# Fitting an antibody to a charged face of cob(I)yrinic acid a,c-diamide adenosyltransferase

A single lysine stood at the center of this site, reaching from a helix into a cluster of antibody side chains, some greasy and some acidic. It belonged to the target, cob(I)yrinic acid a,c-diamide adenosyltransferase, and the binder was an antibody Fv. All structures and binding effects here were predicted by computer, and none was measured.

Target, possibly one domain of the protein: MIILYTGDGKGKTTAALGAAIRALGYGERVIIIQFLKSWKTGETLFLEELKKKNKNIEYYHFGSKEFITKKQNIKEARRTSKNVRLINKGDKEKAEKALELFIKKTRQTKQTRKEQQKPFLIVLDEINLTIHFKLLNKRSVLKAIKQASKQGINIILTGRYAPKEFYEIADLITEMKSKKHPFDKGILAKKGIDF

Starting antibody: VH: EVQLVESGGGLVQPGGSLRLSCAASGFTFRSYVMTWVRQAPGKGLEWIGYIIPKVGLTYYASWAKSRSTISRDTSKNTVYLQMGSLRAEDMAVYYCAREEAKDGSYIDAWGQGTTVTVSS VL: AIRMTQSPSSFSASTGDRVTITCQASESIDDELSWYQQKPGKAPKLLIYYADKLQSGVPSRFSGSGSGTDFTLTISSLQPEDFATYYCAQNDSSPEQDTVFGGGTKVEIK

Predicted complex (target, then binder):
């Protein structure tokens, strides 16, 4: 099953982590791969502790401690975030390493008596933006996702700006739309809710 | 055989609106993206917007966003374009087109177009 | 929005000539570029997708090359049916990026 969580509203990563928790509750193997970001949040703190105690979860993050964006968006991004920069070659290399890890984790499903079984669920958090920013080759990503799905691996794709092709390949699509936001009233991000 | 048939063109007055239809056949309608493109007399191709029929998601060119609506009826394999506040520069042939969506984004089939004339 | 600059805007050529048309994007579009042929009074027809992939049914005298910002359409030996206008197009998969056509290149008979 391929699941797409997209849209400009909040909740995409939270929904994916909720699905991961459910799978772990049934004793299933879960891999979480976060693209683009490498800063600490409530969920990263929890996942780092959880993976020490639960052998069914693997958690990896590849990304920048800074918010990255394109040249045409930098002025607007700086209005809402202090720690913003342009996309660079290092961001592409990190995204490529994350994709390589994904492919590797999907190929180790046979010939290994001592290795873990194939993952039940893989979460690709913020993968949509890697295509939007042209950090990953779209056709390579699509091929990898389809290959993993053919092996029976469930895959969650998250992020804003989902490419048109993800809507075609997805079996379940949830679009989260912003209707009202505290920032419109000058309410700042709240620890434990927004990060 | 893939077929895209536009209809609803004709003469409109400035400030009026157009309402175009595109009937699709010969392919799985829900598996493609549907796009509107126009061409003014003697001019190049100008993209208007698209719809993903599977989910109804739309996106528009910046110039078209405030006055255009693309919709679909999946039971009829039909895409619609409505555009208001028409001006002389909106006089064009309007094409319906199909975009590949499995392996990438490119238009792989075009309708023959329908002509919209805006009176002066 | 991305701008596509296509050159030349027109030129005259003879049957058998090698024809080269260029397209430049205002920022990198990787390989997300397609080429279309349009004859007078007709709808456009896809020739090349992903910068260098030949569409089924298109003669092998057509070829595309380039990536990033600079792209080229080549007709190795011009035929009578190739006198037409050629457009490049960038098709972004993202909701915030427009699909953009080049201004066109008219290939006329000398």
């Amino acid at each position: 099953m391929i699941i797409l969580y997209t849209g400009d509203g909040k909740g995409k990563t939270t929904a994916a982590l909720g699905a991961a928790i459910r799978a772990l509750g049934y004793g299933e193997r879960v891999i979480i791969i976060q693209f683009l970001k490498s800063w600490k949040t409530g969920e990263t703190l929890f996942l780092e502790e959880l993976k020490k105690k639960n052998k069914n979860i693997e958690y990896y993050h590849f990304g920048s401690k800074e918010f990255i964006t394109k040249k045409q968006n930098i002025k607007e991004a700086r209005r809402t975030s202090k720690n913003v920069r342009l996309i660079n070659k290092g961001d592409k290399e990190k995204a490529e390493k994350a994709l390589e890890l994904f492919i590797k984790k999907t190929r180790q499903t046979k010939q290994t008596r001592k290795e873990q079984q194939k993952p039940f669920l893989i979460v690709l958090d913020e993968i949509n933006l890697t295509i939007h920013f042209k950090l990953l080759n779209k056709r390579s990503v699509l091929k990898a996702i389809k290959q993993a799905s053919k092996q029976g691996i469930n895959i969650i794709l998250t992020g804003r700006y989902a490419p048109k092709e993800f809507y075609e390949i997805a079996d379940l699509i949830t679009e989260m739309k912003s209707k009202k936001h505290p920032f419109d009233k000058g309410i700042l991000a709240k620890k434990g809710i927004d990060f | 055989e893939v077929q895209l048939v536009e209809s609803g063109g004709g003469l409109v007055q400035p400030g009026g609106s157009l309402r175009l239809s595109c009937a699709a056949s010969g392919f799985t309608f829900r598996s493609y993206v549907m796009t509107w493109v126009r061409q003014a007399p003697g001019k190049g191709l100008e993209w208007i917007g698209y719809i993903i029929p599977k989910v109804g998601l739309t996106y528009y060119a910046s110039w078209a966003k405030s006055r255009s609506t693309i919709s679909r009826d999946t039971s009829k394999n039909t895409v619609y374009l409505q555009m208001g506040s028409l001006r002389a520069e909106d006089m064009a042939v309007y094409y319906c087109a199909r975009e590949e969506a499995k392996d990438g984004s490119y238009i792989d089939a075009w309708g023959q177009g329908t002509t919209v004339t805006v009176s002066s | 929005a991305i701008r596509m600059t296509q050159s030349p805007s027109s030129f005259s050529a003879s049957t058998g000539d090698r024809v080269t048309i260029t397209c430049q994007a205002s920022e990198s579009i990787d390989d997300e570029l397609s080429w279309y042929q349009q004859k007078p009074g007709k709808a456009p027809k896809l020739l090349i997708y992903y910068a260098d992939k030949l569409q089924s049914g298109v003669p092998s005298r057509f070829s595309g090359s380039g990536s990033g910002t600079d792209f080229t359409l080549t007709i190795s030996s011009l035929q009578p049916e190739d006198f037409a206008t050629y457009y490049c197009a960038q098709n972004d998969s993202s909701p915030e990026q427009d699909t953009v056509f080049g201004g066109g290149t008219k290939v006329e008979i000398k």

Numbering runs sequentially along each chain, without an antibody scheme. Antibody residues are labeled heavy-chain or light-chain, and all others are the target's.

That central lysine, K164, lay against heavy-chain V33 and Y50 and formed a salt bridge with heavy-chain E99. Nearby, Y167 met CDR-H2 and E165 met CDR-H3, while the basic K134, K138 and R139 faced the light chain. A script chose the changes, making each mutant from the incumbent, the best design up to that point.

## The helix around K164

The first mutant changed heavy-chain I to D at position 52 and K to W at position 54. The isoleucine had rested on Y167, and the lysine had hydrogen-bonded to the backbone of Y167, E168 and A170. With both changes in place, predicted binding fell. No reliable pose emerged, so the reason is an inference: aspartate is a poor partner for an aromatic face, and tryptophan cannot reproduce lysine's bonds to several carbonyls.

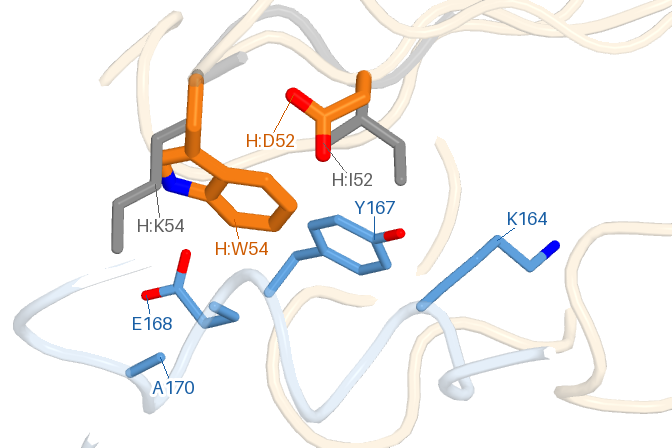
Heavy-chain I to D at 52 and K to W at 54, overlaid on the earlier pose near Y167, E168 and A170, with old side chains gray, new ones orange and target residues blue. Here and below, any dashes link polar atoms that lie close in one sampled model; the description keeps to bonds found in a majority of the models.

Next came heavy-chain S to K at position 31 with light-chain S to A at position 93. The former serine only grazed E168, while the latter hydrogen-bonded to K138 and E165, touched P163 and made a backbone bond with K164. The predicted effect on binding was unfavorable, and the complex could not be placed with confidence. Losing the light-chain hydroxyl may have mattered, though the added lysine could also have been responsible.

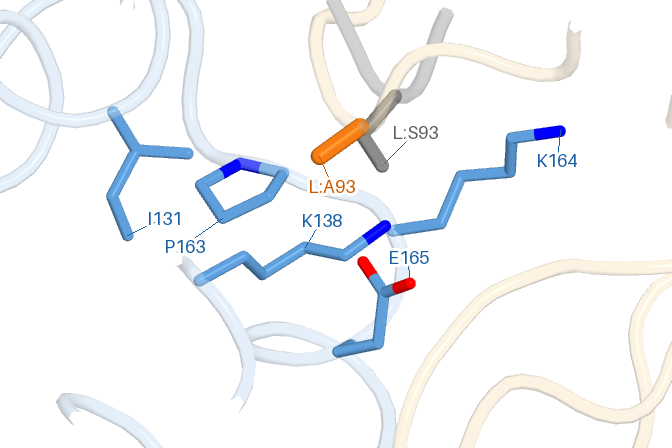
Light-chain S to A at 93, beside K138, P163, K164 and E165.

Another mutant combined heavy-chain S to N at position 105 with light-chain Y to Q at position 50. The serine had bonded to E165 through both backbone and side chain, and the tyrosine had lain against R139. Relative to the incumbent, the pair seemed to disfavor complex formation in the model. The pose was uncertain, but asparagine may have misplaced the bond to E165, and glutamine offers arginine no ring.

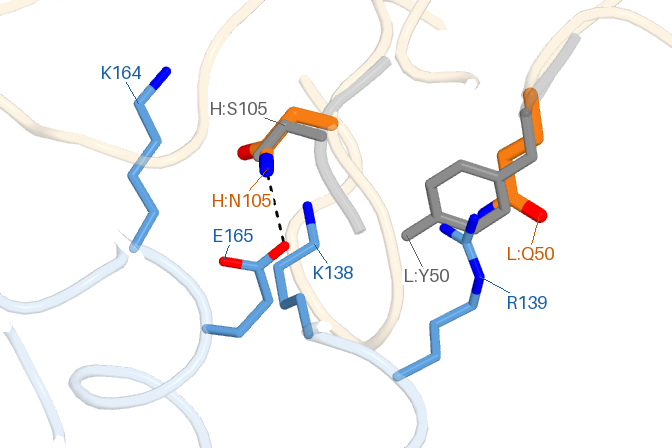
Heavy-chain S to N at 105 and light-chain Y to Q at 50, with E165 and R139.

## The flanks at Y161 and R139

Light-chain P to R at position 95 replaced a CDR-L3 proline that sat against Y161. This mutant lost to the incumbent on predicted affinity and gave no dependable structure. Arginine may have loosened a loop that proline held in shape, while bringing positive charge toward a lysine-rich surface.

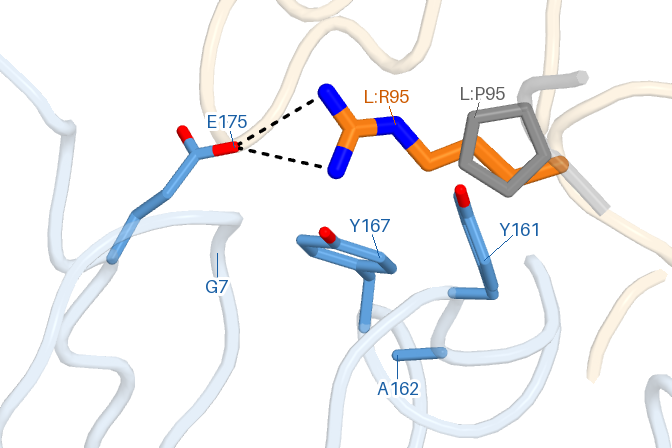
Light-chain P to R at 95, near Y161, A162 and Y167.

Heavy-chain V to I at position 33, a contact with K164, came with light-chain Y to L at position 50, a contact with R139. With these in place, computed binding dropped, and the docking was unresolved. Isoleucine might have crowded the lysine, or leucine might have been a poor substitute for a flat ring beside arginine.

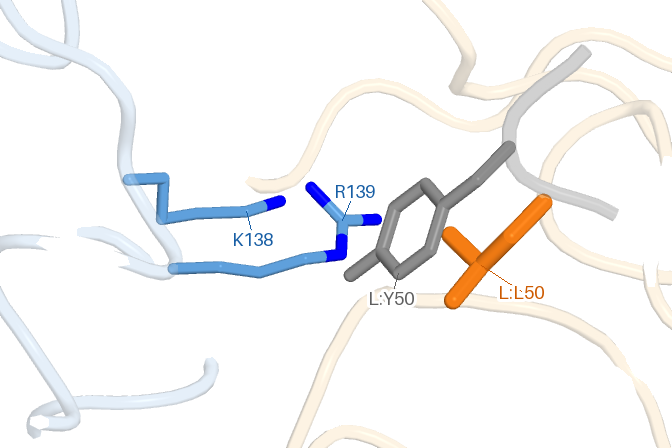
Light-chain Y to L at 50, next to K138 and R139.

## The heavy-chain loops at E165 and Y167

In CDR-H3, heavy-chain A to N at position 101 accompanied G to H at position 104. The alanine had brushed E165 and E168, and the glycine's backbone had hydrogen-bonded to E165. The computed verdict on binding was unfavorable. With no trustworthy pose to inspect, one guess is that this stretch of loop had little room for larger residues.

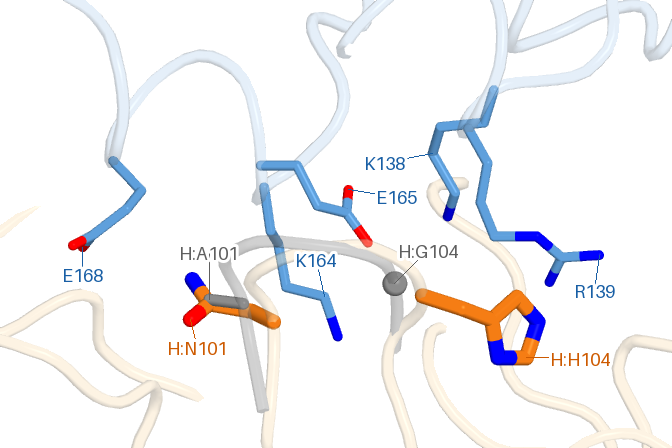
Heavy-chain A to N at 101 and G to H at 104, near R139, E165 and E168.

Heavy-chain I to Q at position 52 was paired with light-chain E to W at position 27. The isoleucine had covered part of Y167, whereas the glutamate had scarcely reached Q72. The combination was predicted to disfavor the complex, and its geometry remained unclear. A polar amide beside Y167 was a plausible cost, although the tryptophan's share is unknown.

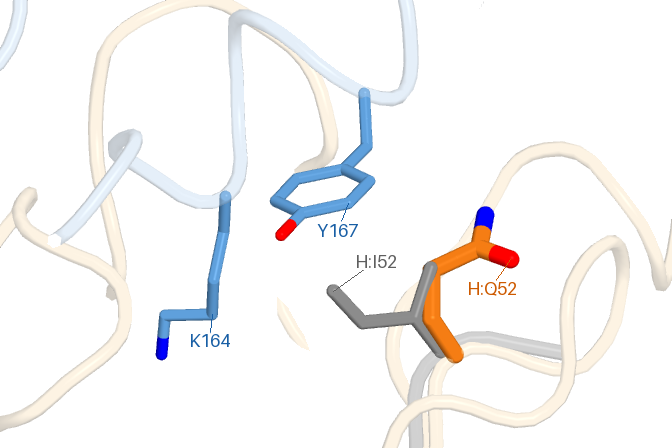
Heavy-chain I to Q at 52, overlaid on the earlier pose with K164 and Y167.

The next mutant changed heavy-chain Y to R at position 50 and I to T at position 52, residues that had leaned on K164 and Y167 respectively. Against the incumbent it lost on modelled affinity, without settling into a credible pose. Arginine could have repelled K164, and threonine offers less nonpolar surface than isoleucine.

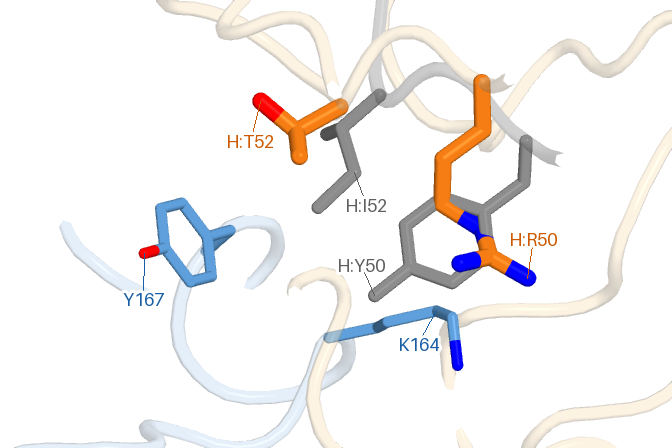
Heavy-chain Y to R at 50 and I to T at 52, facing K164 and Y167.

## The basic patch around R139

Heavy-chain G to K at position 104 came with light-chain D to Y at position 31. The glycine had made its backbone bond to E165, and the aspartate a salt bridge with R139. With both changed, predicted binding declined, and no firm arrangement was found. Removing an acid and adding a base probably suited this positive patch badly.

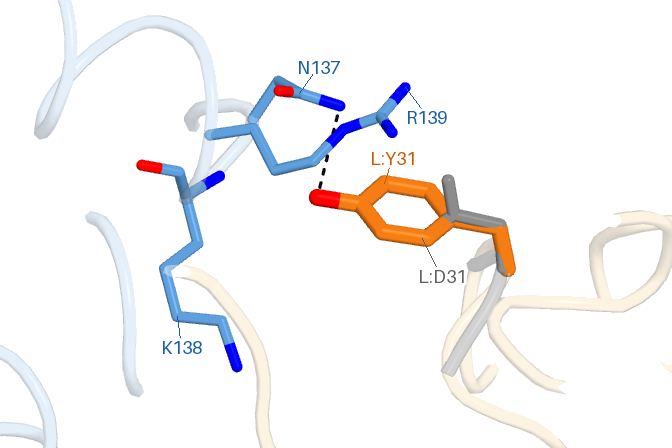
Light-chain D to Y at 31, beside N137, K138 and R139.

Light-chain D to W at position 30 was joined by light-chain Y to W at position 50. The aspartate had only skimmed K134, and the tyrosine had rested on R139. The predicted effect on binding was strongly favorable, and this mutant became the incumbent.

Light-chain W30 spread across K134, L136 and N137, while light-chain W50 kept the contact with R139. Elsewhere, heavy-chain V33 reached E168, and heavy-chain D103 gained a backbone hydrogen bond to R139. Broad indole rings suit leucine and the long side chains of lysine and arginine, which may explain the gain, though neither tryptophan was tested alone.

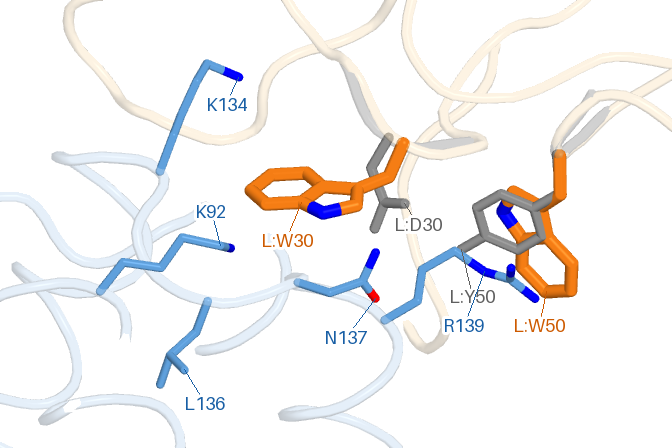
Light-chain D to W at 30 and Y to W at 50, with K134, L136, N137 and R139, the old antibody overlaid on the new pose.

On that background came heavy-chain A to Y at position 101 and light-chain W to E at position 50. The alanine now sat against E165, and the tryptophan against R139. The model suggested that this pair strongly disfavored complex formation, and it offered no convincing pose. Glutamate could in principle pair with arginine, but it gave up the ring, and the tyrosine may have been too bulky.

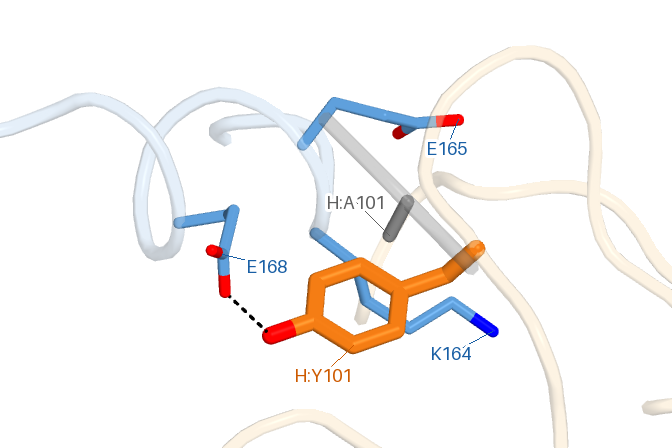
Heavy-chain A to Y at 101, near K164, E165 and E168.

## The CDR3 loops, from H132 to K146

Light-chain S to G at position 94 altered a residue with no lasting target contact in the incumbent. The mutant won on predicted affinity and was carried forward. Glycine made no steady contact either, but light-chain E96 gained hydrogen bonds to N73 and H132. A more flexible backbone may have let that neighbor reach them.

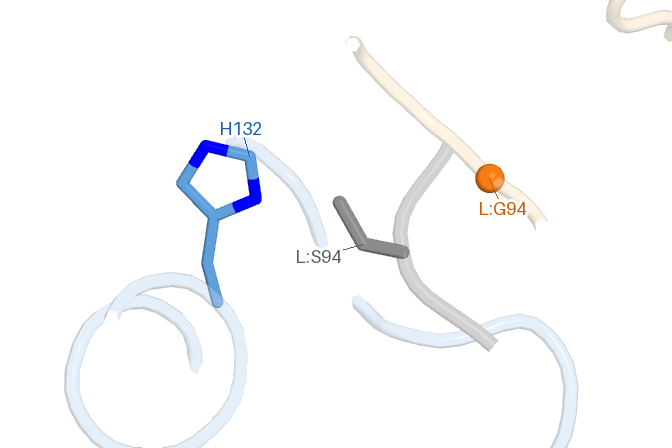
Light-chain S to G at 94, near H132.

Heavy-chain G to S at position 104 changed a residue that by now only grazed R139, L142 and E165. With serine in place, predicted binding fell sharply. The serine pressed against R139, but the heavy-chain D103 backbone bond to R139 vanished, as did the light-chain E96 bonds to N73 and H132. Even a small side chain apparently disturbed the fit, consistent with the losses of the mutants carrying histidine or lysine here.

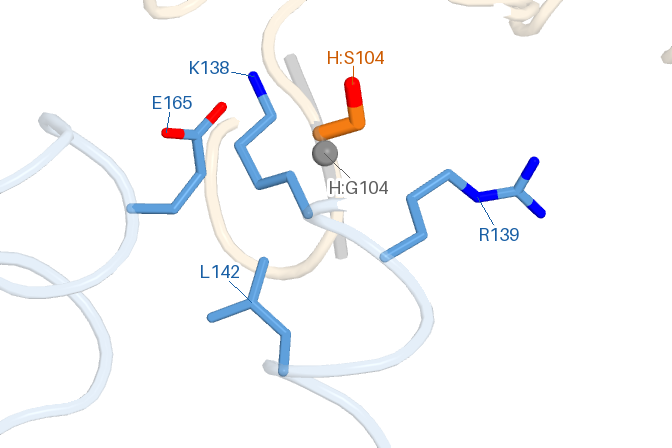
Heavy-chain G to S at 104, among K138, R139, L142 and E165.

Heavy-chain D to E at position 103 was combined with light-chain D to S at position 92. The heavy-chain aspartate had a salt bridge to K146 and its backbone bond to R139. The light-chain one bridged to K134 and K138 but lay near the like-charged E165. The computed effect on binding was favorable, making this the new incumbent.

The glutamate kept both interactions, while the serine only brushed its neighbors. Heavy-chain A101 gained packing against E165 and E168, and heavy-chain K102 against I169. Lost were the heavy-chain S105 backbone bond to E165, the light-chain P95 contact with Y161 and the light-chain E96 bond to N73. Relief of repulsion or glutamate's longer reach may have outweighed these losses.

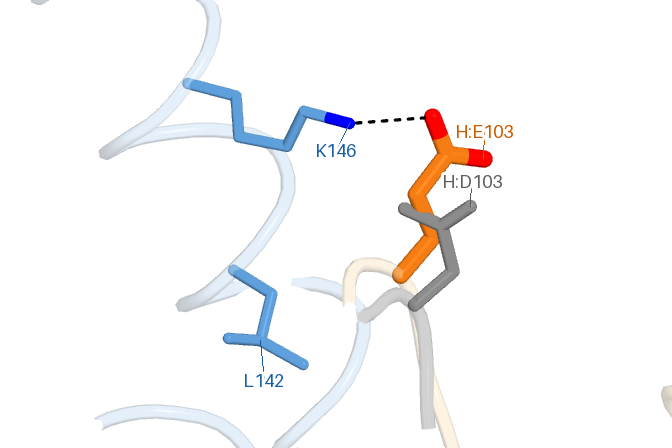
Heavy-chain D to E at 103, with L142 and K146.

## The whole interface

That mutant was the best overall, carrying light-chain W30, W50, S92 and G94 and heavy-chain E103. Its predicted binding was far better than the starting antibody's, with moderate confidence in the modelled interface.

Final antibody: VH: EVQLVESGGGLVQPGGSLRLSCAASGFTFRSYVMTWVRQAPGKGLEWIGYIIPKVGLTYYASWAKSRSTISRDTSKNTVYLQMGSLRAEDMAVYYCAREEAKEGSYIDAWGQGTTVTVSS VL: AIRMTQSPSSFSASTGDRVTITCQASESIWDELSWYQQKPGKAPKLLIYWADKLQSGVPSRFSGSGSGTDFTLTISSLQPEDFATYYCAQNSSGPEQDTVFGGGTKVEIK

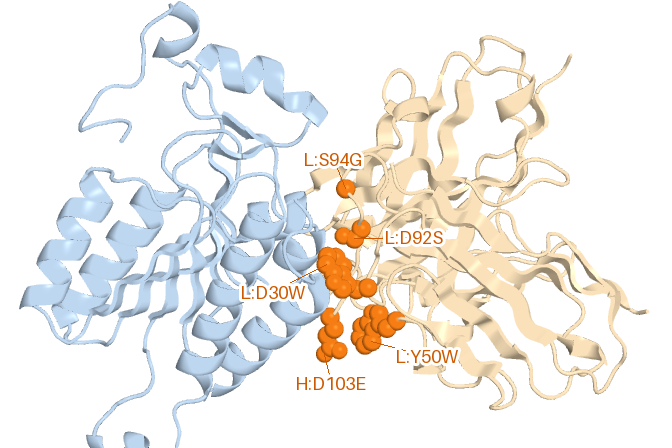
The final complex, with the target pale blue, the antibody pale orange and side chains that differ from the start as orange spheres.

The predictions favored surrounding K164 with packing from heavy-chain V33, Y50 and I52 and charge from heavy-chain E99 and light-chain D98. They favored nonpolar heavy-chain residues at 52, 55 and 57 against Y167, heavy-chain K54 at the neighboring backbone, and heavy-chain S105 bonded to E165.

On the basic patch, the favored design combined tryptophans at light-chain 30 and 50 with acids at light-chain 31 and 32 and heavy-chain 103, paired with R139, K138 and K146 respectively. It also had glycine at light-chain 94 and a neutral light-chain 92 near E165.

The predictions argued most directly against a side chain at heavy-chain 104 and arginine in place of light-chain P95. On the weaker evidence of paired changes, they also discouraged polar residues at heavy-chain 52, bulk at heavy-chain 101 and giving up the aromatic ring at light-chain 50.